Antibody Fv variants against an electron transfer flavoprotein domain

One helical glutamate stands out in this acidic site: the starting antibody's heavy CDR3 surrounds it with a serine hydroxyl, a stretch of backbone and a phenylalanine ring. It belongs to the target, an electron transfer flavoprotein alpha subunit C-terminal domain-containing protein, possibly represented here by a single domain.

Target: MVERRDKAGDEVNLEEAEMLICVGRGVQNKEDLAMIEELAELLTAEIGCTKTPASDWEWFSEERMVGLSGKKCKPSLYVSIGISGQIQHTVGVLDSKIIVTINTDENALMFNITDYGIVGDYAAVVPKLNEKLKSL

Starting Fv: VH: QVQLQQPGAELVKPGASVKLSCKASGYTFTKYAIHWVKQRPGRGLEWIGRINPLFGNTAYNEKFKSKATLTVDKPSSTAYMALSSLTSADSAVYYCARIRRSLFDASVYWGQGTTLTVSS VL: QAVVTQESALTTSPGETVTLTCRSSTGAVTNSNYVNWVQEKPDHLFTGLIGGTSNRVPGVPARFSGSLIGDKAALTITGGQTEDEAIYFCALITANYAVFGGGTKLTVL

Predicted starting complex, target first:
């Protein structure tokens, strides 16, 4: 028996998220998602991504892809992790109230729309951020 | 050991309000959201809402927005759910649960539930 | 709003393998749904079994396993036992919402 579905989906509604964290190509180790999931839990944030983690790596459902051909989001807080800032992604988050970016490349285009930038390795930055948040 | 302690029972009259408690221990209270779930016989489990203890921000199932109010007391590591304008339809078992959204950590814990009886 | 559908009842025998499923009205169930499975035994005793699709909660017997099968999440009990007679719920979880299935009553005869 063949069963057809019109689209893949999940229960998340990224476009209405108040807090959003997106993961890009710069997060190359899947096991590092654990520290990002911890951050998302501490902030009560939804997790989205760019094209690569969804379409190429299949770490995420394509329903979590943010950008030109994905979801358009306007959260109160948007945290970008390992995202270069290509316009195909950034058009999806330009309406965010506060944009925070964590990236090793100080010249990443993502910083051009960023309110608070952290130049550094997310694998060092995110655990420290998580520890700080847990101490509040 | 992670524990979510809830009173076993509450008896209240129609029209009153009640504040149900969920005392957490064995972990860092602010690290995990607390979810509240209603169970009536034959109606399965209904998600009421959740609260982030760190910032106190909430989300509610639309069905319960006018019925339930979620709060926390960080010093005592206790989550609360206030239910207002009680009717017999509110008689149920109410659970708090610590649920984690993770592909790597299966730490899911449930309280024992509080049986709420609304009776005149 | 999503509807999560489970078998209403299943019957098995001690030693047999049984699979319970969890389907979403909004689309395929994936790892992005962070599927949870919980067991309810008499007197409203809830025990978490599986989180994040396939991760067994510490202390849960190895006969319980979670997976994705086609468009659905699945809980498989390999070599079921009489004490596994219970109601099993799945849940799909986001930061701001959780949806429970209707529950599957498993009878072990």
């Amino acid at each position: 028996m063949v069963e057809r579905r019109d689209k893949a989906g999940d229960e998340v509604n990224l476009e209405e998220a108040e807090m959003l964290i997106c993961v890009g190509r710069g997060v190359q180790n899947k096991e590092d998602l654990a520290m990002i999931e911890e951050l998302a839990e501490l902030l009560t944030a939804e997790i989205g991504c760019t094209k690569t983690p969804a379409s190429d790596w299949e770490w995420f459902s394509e329903e979590r892809m943010v950008g030109l051909s994905g979801k358009k989001c306007k959260p109160s807080l948007y945290v970008s992790i390992g995202i270069s800032g290509q316009i195909q992604h950034t058009v999806g988050v330009l309406d965010s109230k506060i944009i925070v970016t964590i990236n090793t490349d100080e010249n990443a285009l993502m910083f051009n729309i960023t309110d608070y930038g952290i130049v550094g390795d997310y694998a060092a930055v995110v655990p420290k951020l998580n520890e700080k948040l847990k101490s509040l | 050991q992670v524990q979510l302690q809830q009173p076993g029972a509450e008896l209240v009259k129609p029209g009153a309000s009640v504040k149900l408690s969920c005392k957490a221990s064995g972990y860092t209270f602010t690290k995990y959201a607390i979810h509240w779930v209603k169970q009536r016989p034959g109606r399965g489990l209904e998600w009421i809402g959740r609260i982030n203890p760190l910032f106190g921000n909430t989300a509610y199932n639309e069905k319960f927005k006018s019925k339930a109010t979620l709060t926390v007391d960080k010093p005592s590591s206790t989550a609360y759910m206030a239910l207002s304008s009680l009717t017999s339809a509110d008689s149920a078992v109410y659970y708090c649960a610590r649920i984690r959204r993770s592909l790597f950590d299966a730490s899911v814990y449930w309280g024992q539930g509080t049986t709420l009886t609304v009776s005149s | 709003q999503a509807v999560v559908t489970q078998e209403s009842a299943l019957t098995t025998s001690p030693g047999e393998t049984v699979t319970l499923t969890c389907r979403s009205s909004t689309g395929a169930v994936t790892n992005s749904n962070y599927v949870n499975w919980v067991q309810e035994k008499p007197d409203h005793l809830f025990t978490g079994l599986i989180g994040g699709t396939s991760n067994r909660v510490p202390g849960v017997p190895a006969r319980f396993s979670g997976s994705l099968i086609g468009d659905k999440a699945a809980l498989t009990i390999t070599g079921g036992q009489t004490e596994d007679e219970a109601i099993y719920f799945c849940a799909l979880i986001t930061a701001n919402y959780a949806v429970f299935g209707g529950g599957t009553k498993l009878t072990v005869l």

All structures and outcomes come from a predictive model, and real binding may differ. Antibody residues are labelled heavy or light and numbered sequentially along each chain; unlabelled residues are the target's. Each variant is built on the template, the best design so far.

1. Light Y34->R/light A95->D. The CDR1 tyrosine grazes target E37, I47 and R64, while the CDR3 alanine rests against T44 and E46, its backbone hydrogen-bonded to E46. Prediction: a far worse binder, so the template stays. The model finds no reliable placement for it. Losing the ring or putting an acid beside E46 could be responsible, but the pair does not separate these effects.

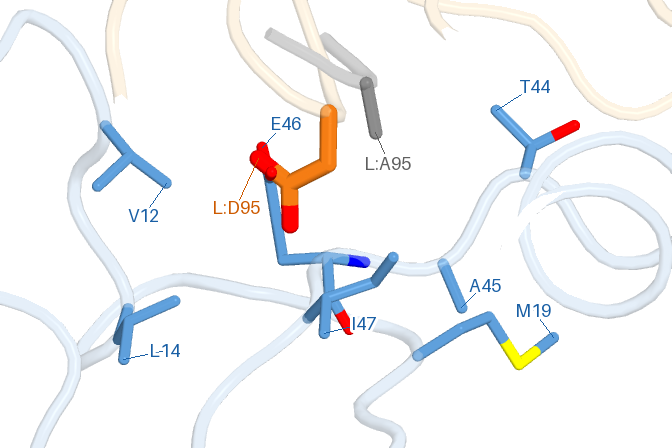
Light A95->D is overlaid on the template's pose near T44, A45 and E46, with the old side chain gray, the new one orange and target residues blue. Only one of the repeated predictions is pictured each time, with dashes for its possible hydrogen bonds; some don't hold up in repeat predictions, and the text doesn't count them.

2. Light T94->G. This CDR3 threonine lies against target E11 and V12. Judged against the template, the variant's predicted hold is looser, and it is set aside. Its docking is uncertain. Glycine removes the side chain and makes the loop more flexible, either of which may cost binding in this background.

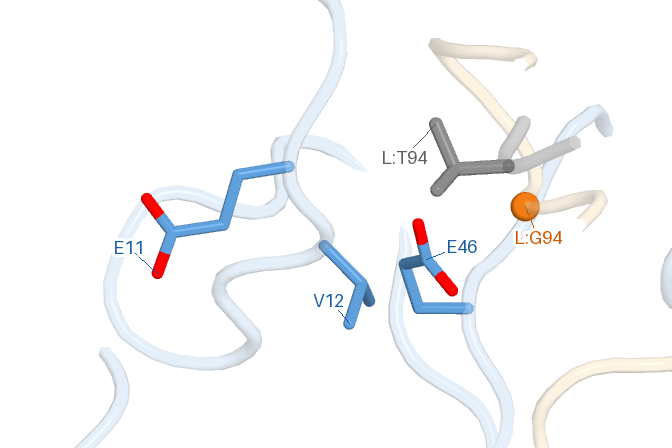
Light T94->G is shown with target E11, V12 and E46.

3. Heavy N57->S. The asparagine, in CDR2, only brushes target T44. The edit makes for a far worse binder in the model and is dropped. No dependable complex emerges, and so faint an original contact does not explain so large a loss.

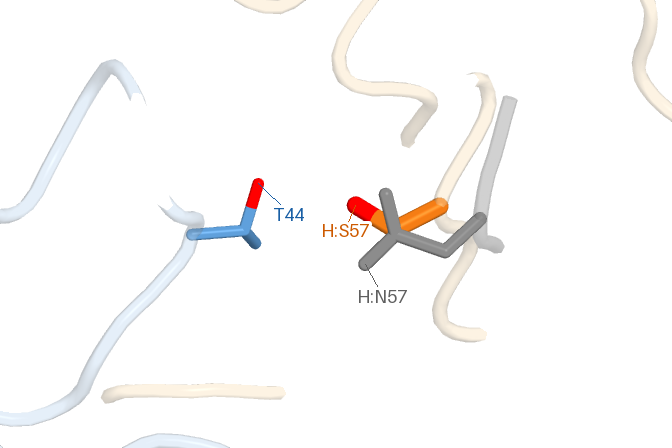
Heavy N57->S is overlaid on the template's pose beside target T44.

4. Heavy R50->D/light A95->Y. The CDR2 arginine and the CDR3 alanine both touch target T44, and the alanine also meets E46. The modelled interface is plausibly far less stable, and neither edit is kept. The new contacts cannot be read with confidence. Charge reversal near an acidic surface and a bulky ring in an alanine's space are both reasonable suspects.

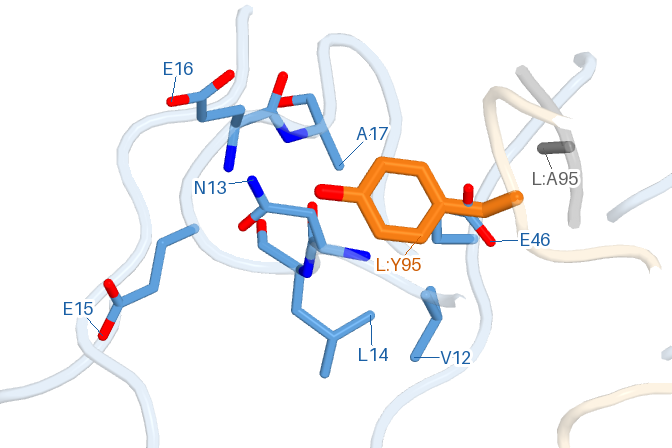
Light A95->Y is overlaid on the template's pose near target V12, L14 and E46.

5. Heavy T28->S/heavy F104->M. The CDR1 threonine just reaches target K134, whereas the CDR3 phenylalanine spreads across K30, E31, L33, A34 and E37. The computed change in binding is a large decrease, leaving the template as it is. The variant has no convincing docked position. A flexible methionine may cover the helix less well than a flat ring, though neither edit is tested alone.

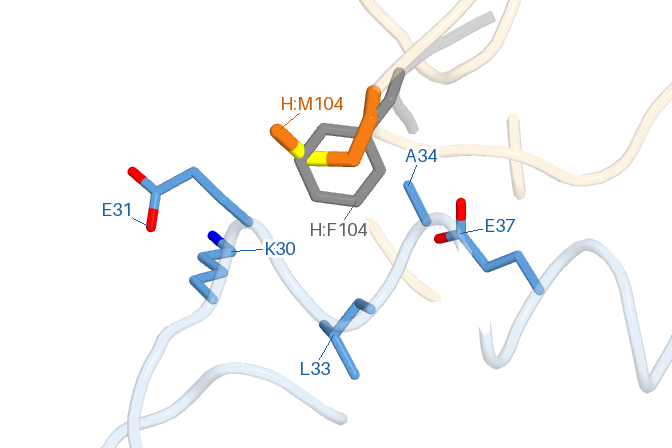
Heavy F104->M is shown with target K30, E31, L33, A34 and E37.

6. Light Y34->M. The tyrosine makes only glancing contact with target E37, I47 and R64. We'd expect binding to be far weaker than the template's, so tyrosine stays. There is no trustworthy pose to inspect. Both variants lacking this ring fare badly, which suggests a role in supporting the binding loops that its sparse target contacts do not reveal.

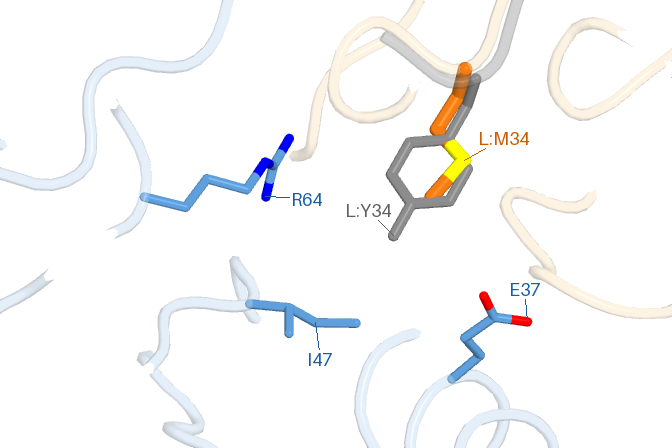
Light Y34->M is overlaid on the template's pose among target E37, I47 and R64.

7. Heavy K31->V/light T94->G. The CDR1 lysine touches target E38, L42 and K134, forming a salt bridge with E38 but sitting near the like charge of K134. The threonine contacts E11 and V12. Prediction: a better binder, and both edits enter the template. Heavy V31 rests on K134, and light G94 skims E46. Light Y97 gains contact with V12, while light N33 leaves D10 and light A95 leaves T44. Since the glycine alone is unfavorable in variant 2, the valine probably supplies the gain. Relief of charge repulsion may outweigh the lost salt bridge.

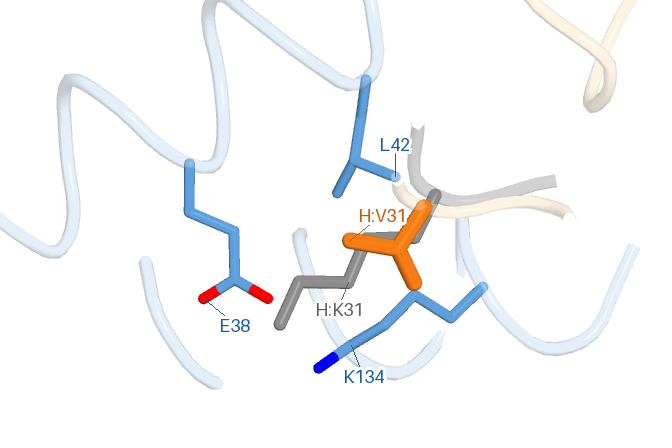
Heavy K31->V is shown with target E38, L42 and K134.

8. Heavy R101->H/light T26->E. The CDR3 arginine hydrogen-bonds to the backbone of target A45, and the CDR1 threonine to E11. The variant's computed hold is much looser than the template's, and it is discarded. In a shifted pose, heavy H101 hydrogen-bonds to E41 and light E26 lies against E11. Light V3 reaches R5 and light S24 bonds to E11, but heavy F104 loses E31. Histidine may be too short to replace arginine, or the adjacent glutamates may repel.

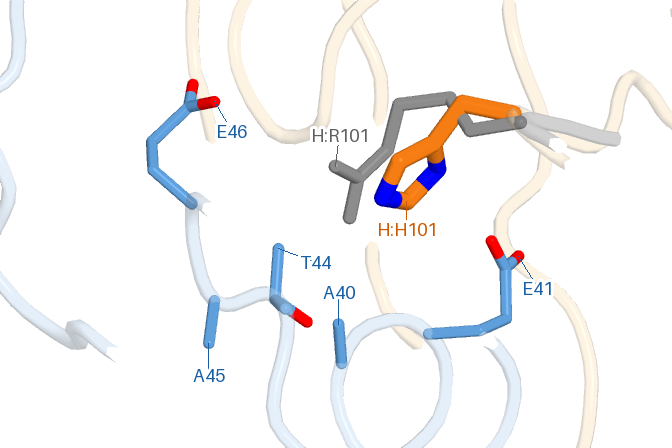
Heavy R101->H is shown with target A40, E41, T44, A45 and E46.

9. Heavy F104->Y. The phenylalanine covers target K30, E31, L33, A34 and E37. This edit is predicted to make a worse binder and is not retained. Tyrosine keeps only the contact with K30. Taken with the methionine variant, this suggests that the patch suits the size and shape of an unsubstituted, nonpolar ring.

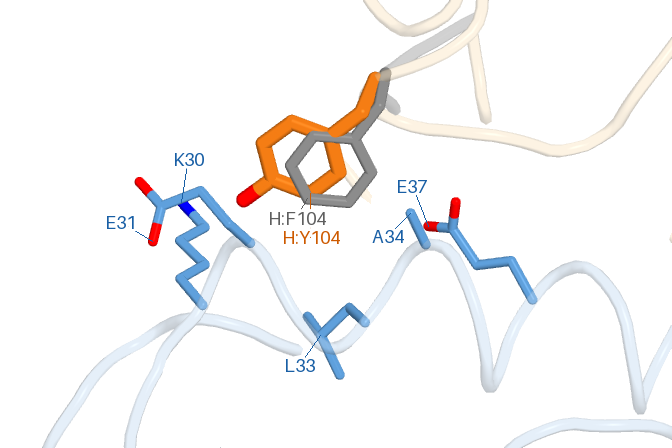
Heavy F104->Y is shown with target K30, E31, L33, A34 and E37.

10. Heavy A33->S. This CDR1 alanine hydrogen-bonds to target E41 through its backbone. The modelled interface is plausibly more stable after the edit, which joins the template. Serine preserves that bond and also reaches E41 with its hydroxyl. The pose shifts, and light A95 returns to T44. A small hydrogen-bond donor likely suits the carboxylate, although the repositioning may contribute too.

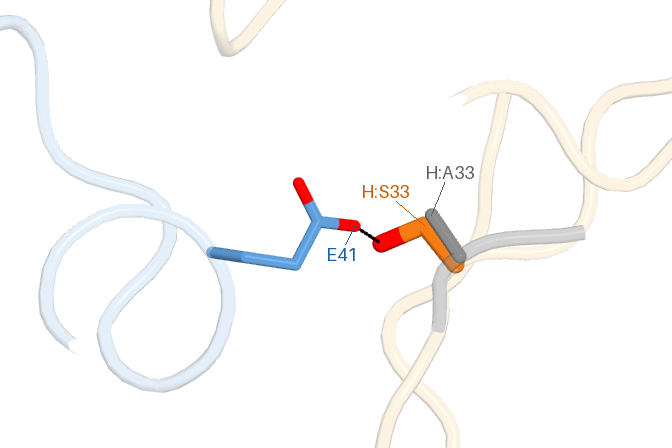
Heavy A33->S is shown beside target E41.

11. Light N33->R. In the current template, this CDR1 asparagine has no consistent target partner. Computed binding increases, and the arginine is carried forward. It forms a salt bridge with E63. Elsewhere, heavy V31 meets L42, heavy R100 settles against E37, and the backbone of light A2 bonds to D10. A long, positive side chain probably reaches an acid that asparagine cannot.

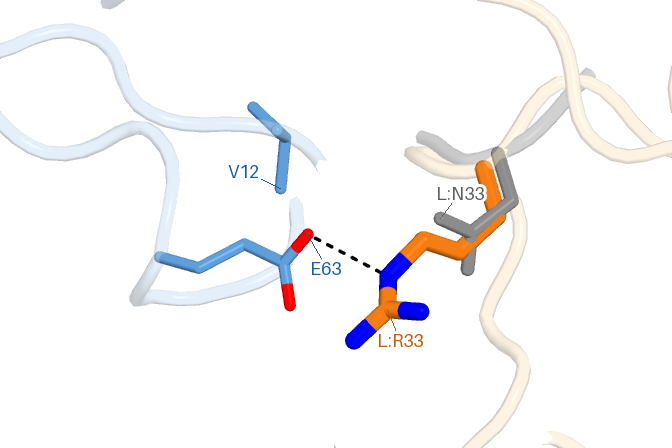
Light N33->R is shown with target V12 and E63.

12. Heavy T58->Q. The CDR2 threonine pairs with target R4 and D6 through backbone-to-backbone hydrogen bonds. We'd expect binding about on par with the template's, and the template stands. Glutamine keeps the same pairing, though heavy R100 loses its packing against E37. Side-chain identity plausibly matters little where the main chain makes the contact.

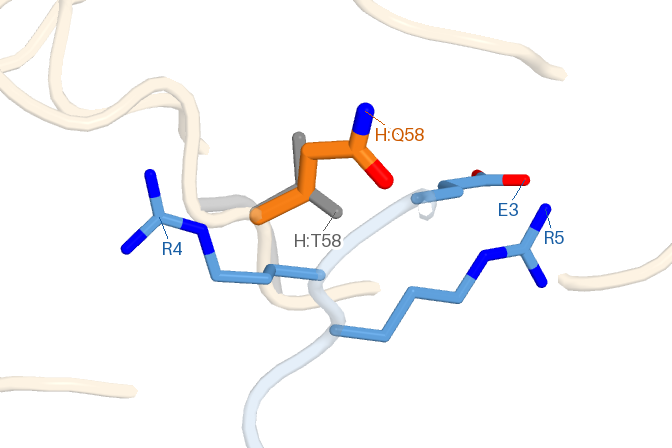
Heavy T58->Q is shown with target E3, R4 and R5.

13. Light T30->A/light S32->M. In CDR1, the threonine leans on target S61, while the serine hydrogen-bonds to the S61 backbone and meets R64 through both packing and its own backbone. Prediction: a worse binder, so neither edit is adopted. Light A30 hardly reaches S61. Light M32 keeps R64 and adds I47 and F60, but gives up the bond to S61. Heavy R101 gains salt bridges with E41 and E46, as does light R33 with E11, while heavy R50 loses T44 and heavy R100 loses E37. The new interactions apparently fail to repay the losses, and the cost cannot be assigned to either edit.

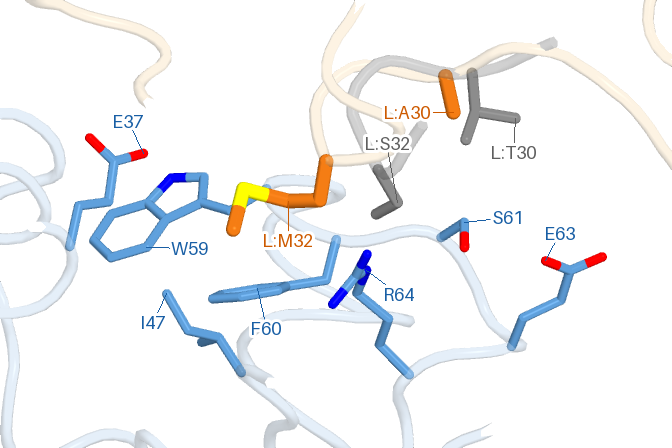
Light T30->A/light S32->M is shown with target I47, F60, S61 and R64.

14. Light V99->H. This CDR3 valine sits against target D10. The predicted hold is neither clearly firmer nor looser, and the template keeps valine. Histidine touches and hydrogen-bonds to E11, and light R33 gains packing with E11 and E63. Meanwhile, heavy R50 loses its salt bridge with D6, and heavy N57 loses R4 and D6. The gains and losses may roughly cancel.

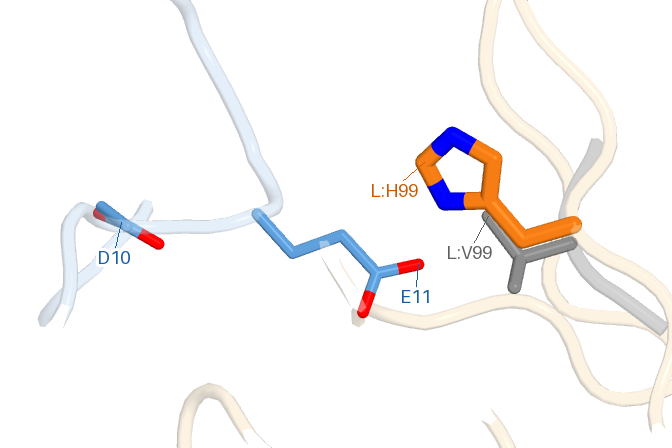
Light V99->H is shown with target D10 and E11.

The best design overall is variant 11, carrying heavy K31->V/heavy A33->S/light N33->R/light T94->G. It is predicted to bind far better than the start, and its interface is modelled with confidence.

Final Fv: VH: QVQLQQPGAELVKPGASVKLSCKASGYTFTVYSIHWVKQRPGRGLEWIGRINPLFGNTAYNEKFKSKATLTVDKPSSTAYMALSSLTSADSAVYYCARIRRSLFDASVYWGQGTTLTVSS VL: QAVVTQESALTTSPGETVTLTCRSSTGAVTNSRYVNWVQEKPDHLFTGLIGGTSNRVPGVPARFSGSLIGDKAALTITGGQTEDEAIYFCALIGANYAVFGGGTKLTVL

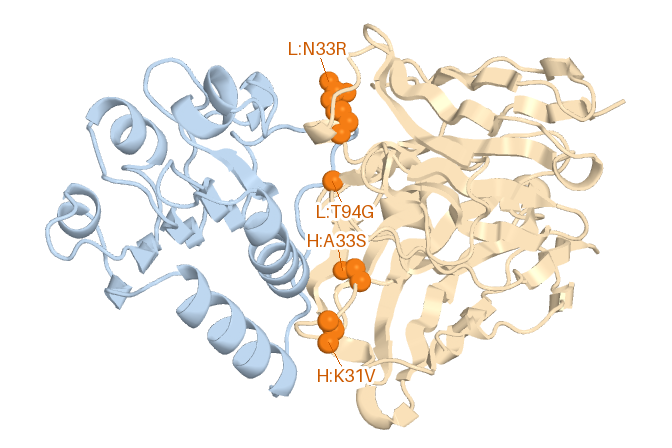
The whole final complex is shown with the target pale blue, the antibody pale orange and side chains that differ from the start as orange spheres.

The predictions favor a heavy chain that combines nonpolar fit with hydrogen-bond donors along target K30 to A45. Heavy F104 supplies a plain aromatic ring, heavy S102 and the heavy L103 backbone bond to E37, heavy R100 pairs with E41, and heavy R101 reaches the target backbone. Serine is preferred to alanine at heavy 33, although only its backbone bond to E41 is evident in the final model. Near K134, heavy 31 appears better served by valine than by lysine. Heavy R50 and heavy N57 are worth preserving beside D6 and T44, while heavy 58 works through its backbone and tolerates glutamine.

On the light chain, the predictions favor arginine at light 33 opposite E63, tyrosine at light 34, a small residue at light 95 beside E46, and small hydroxyl-bearing residues at light 26, 30 and 32. Light Y97 covers the target loop from G9 to V12, where light 99 accepts valine or histidine. Several of these preferences rest on paired edits and remain tentative. The changes to avoid appear to be new acids facing this acidic surface, extra bulk at close-fitting positions, and replacement of the rings at heavy 104 and light 34.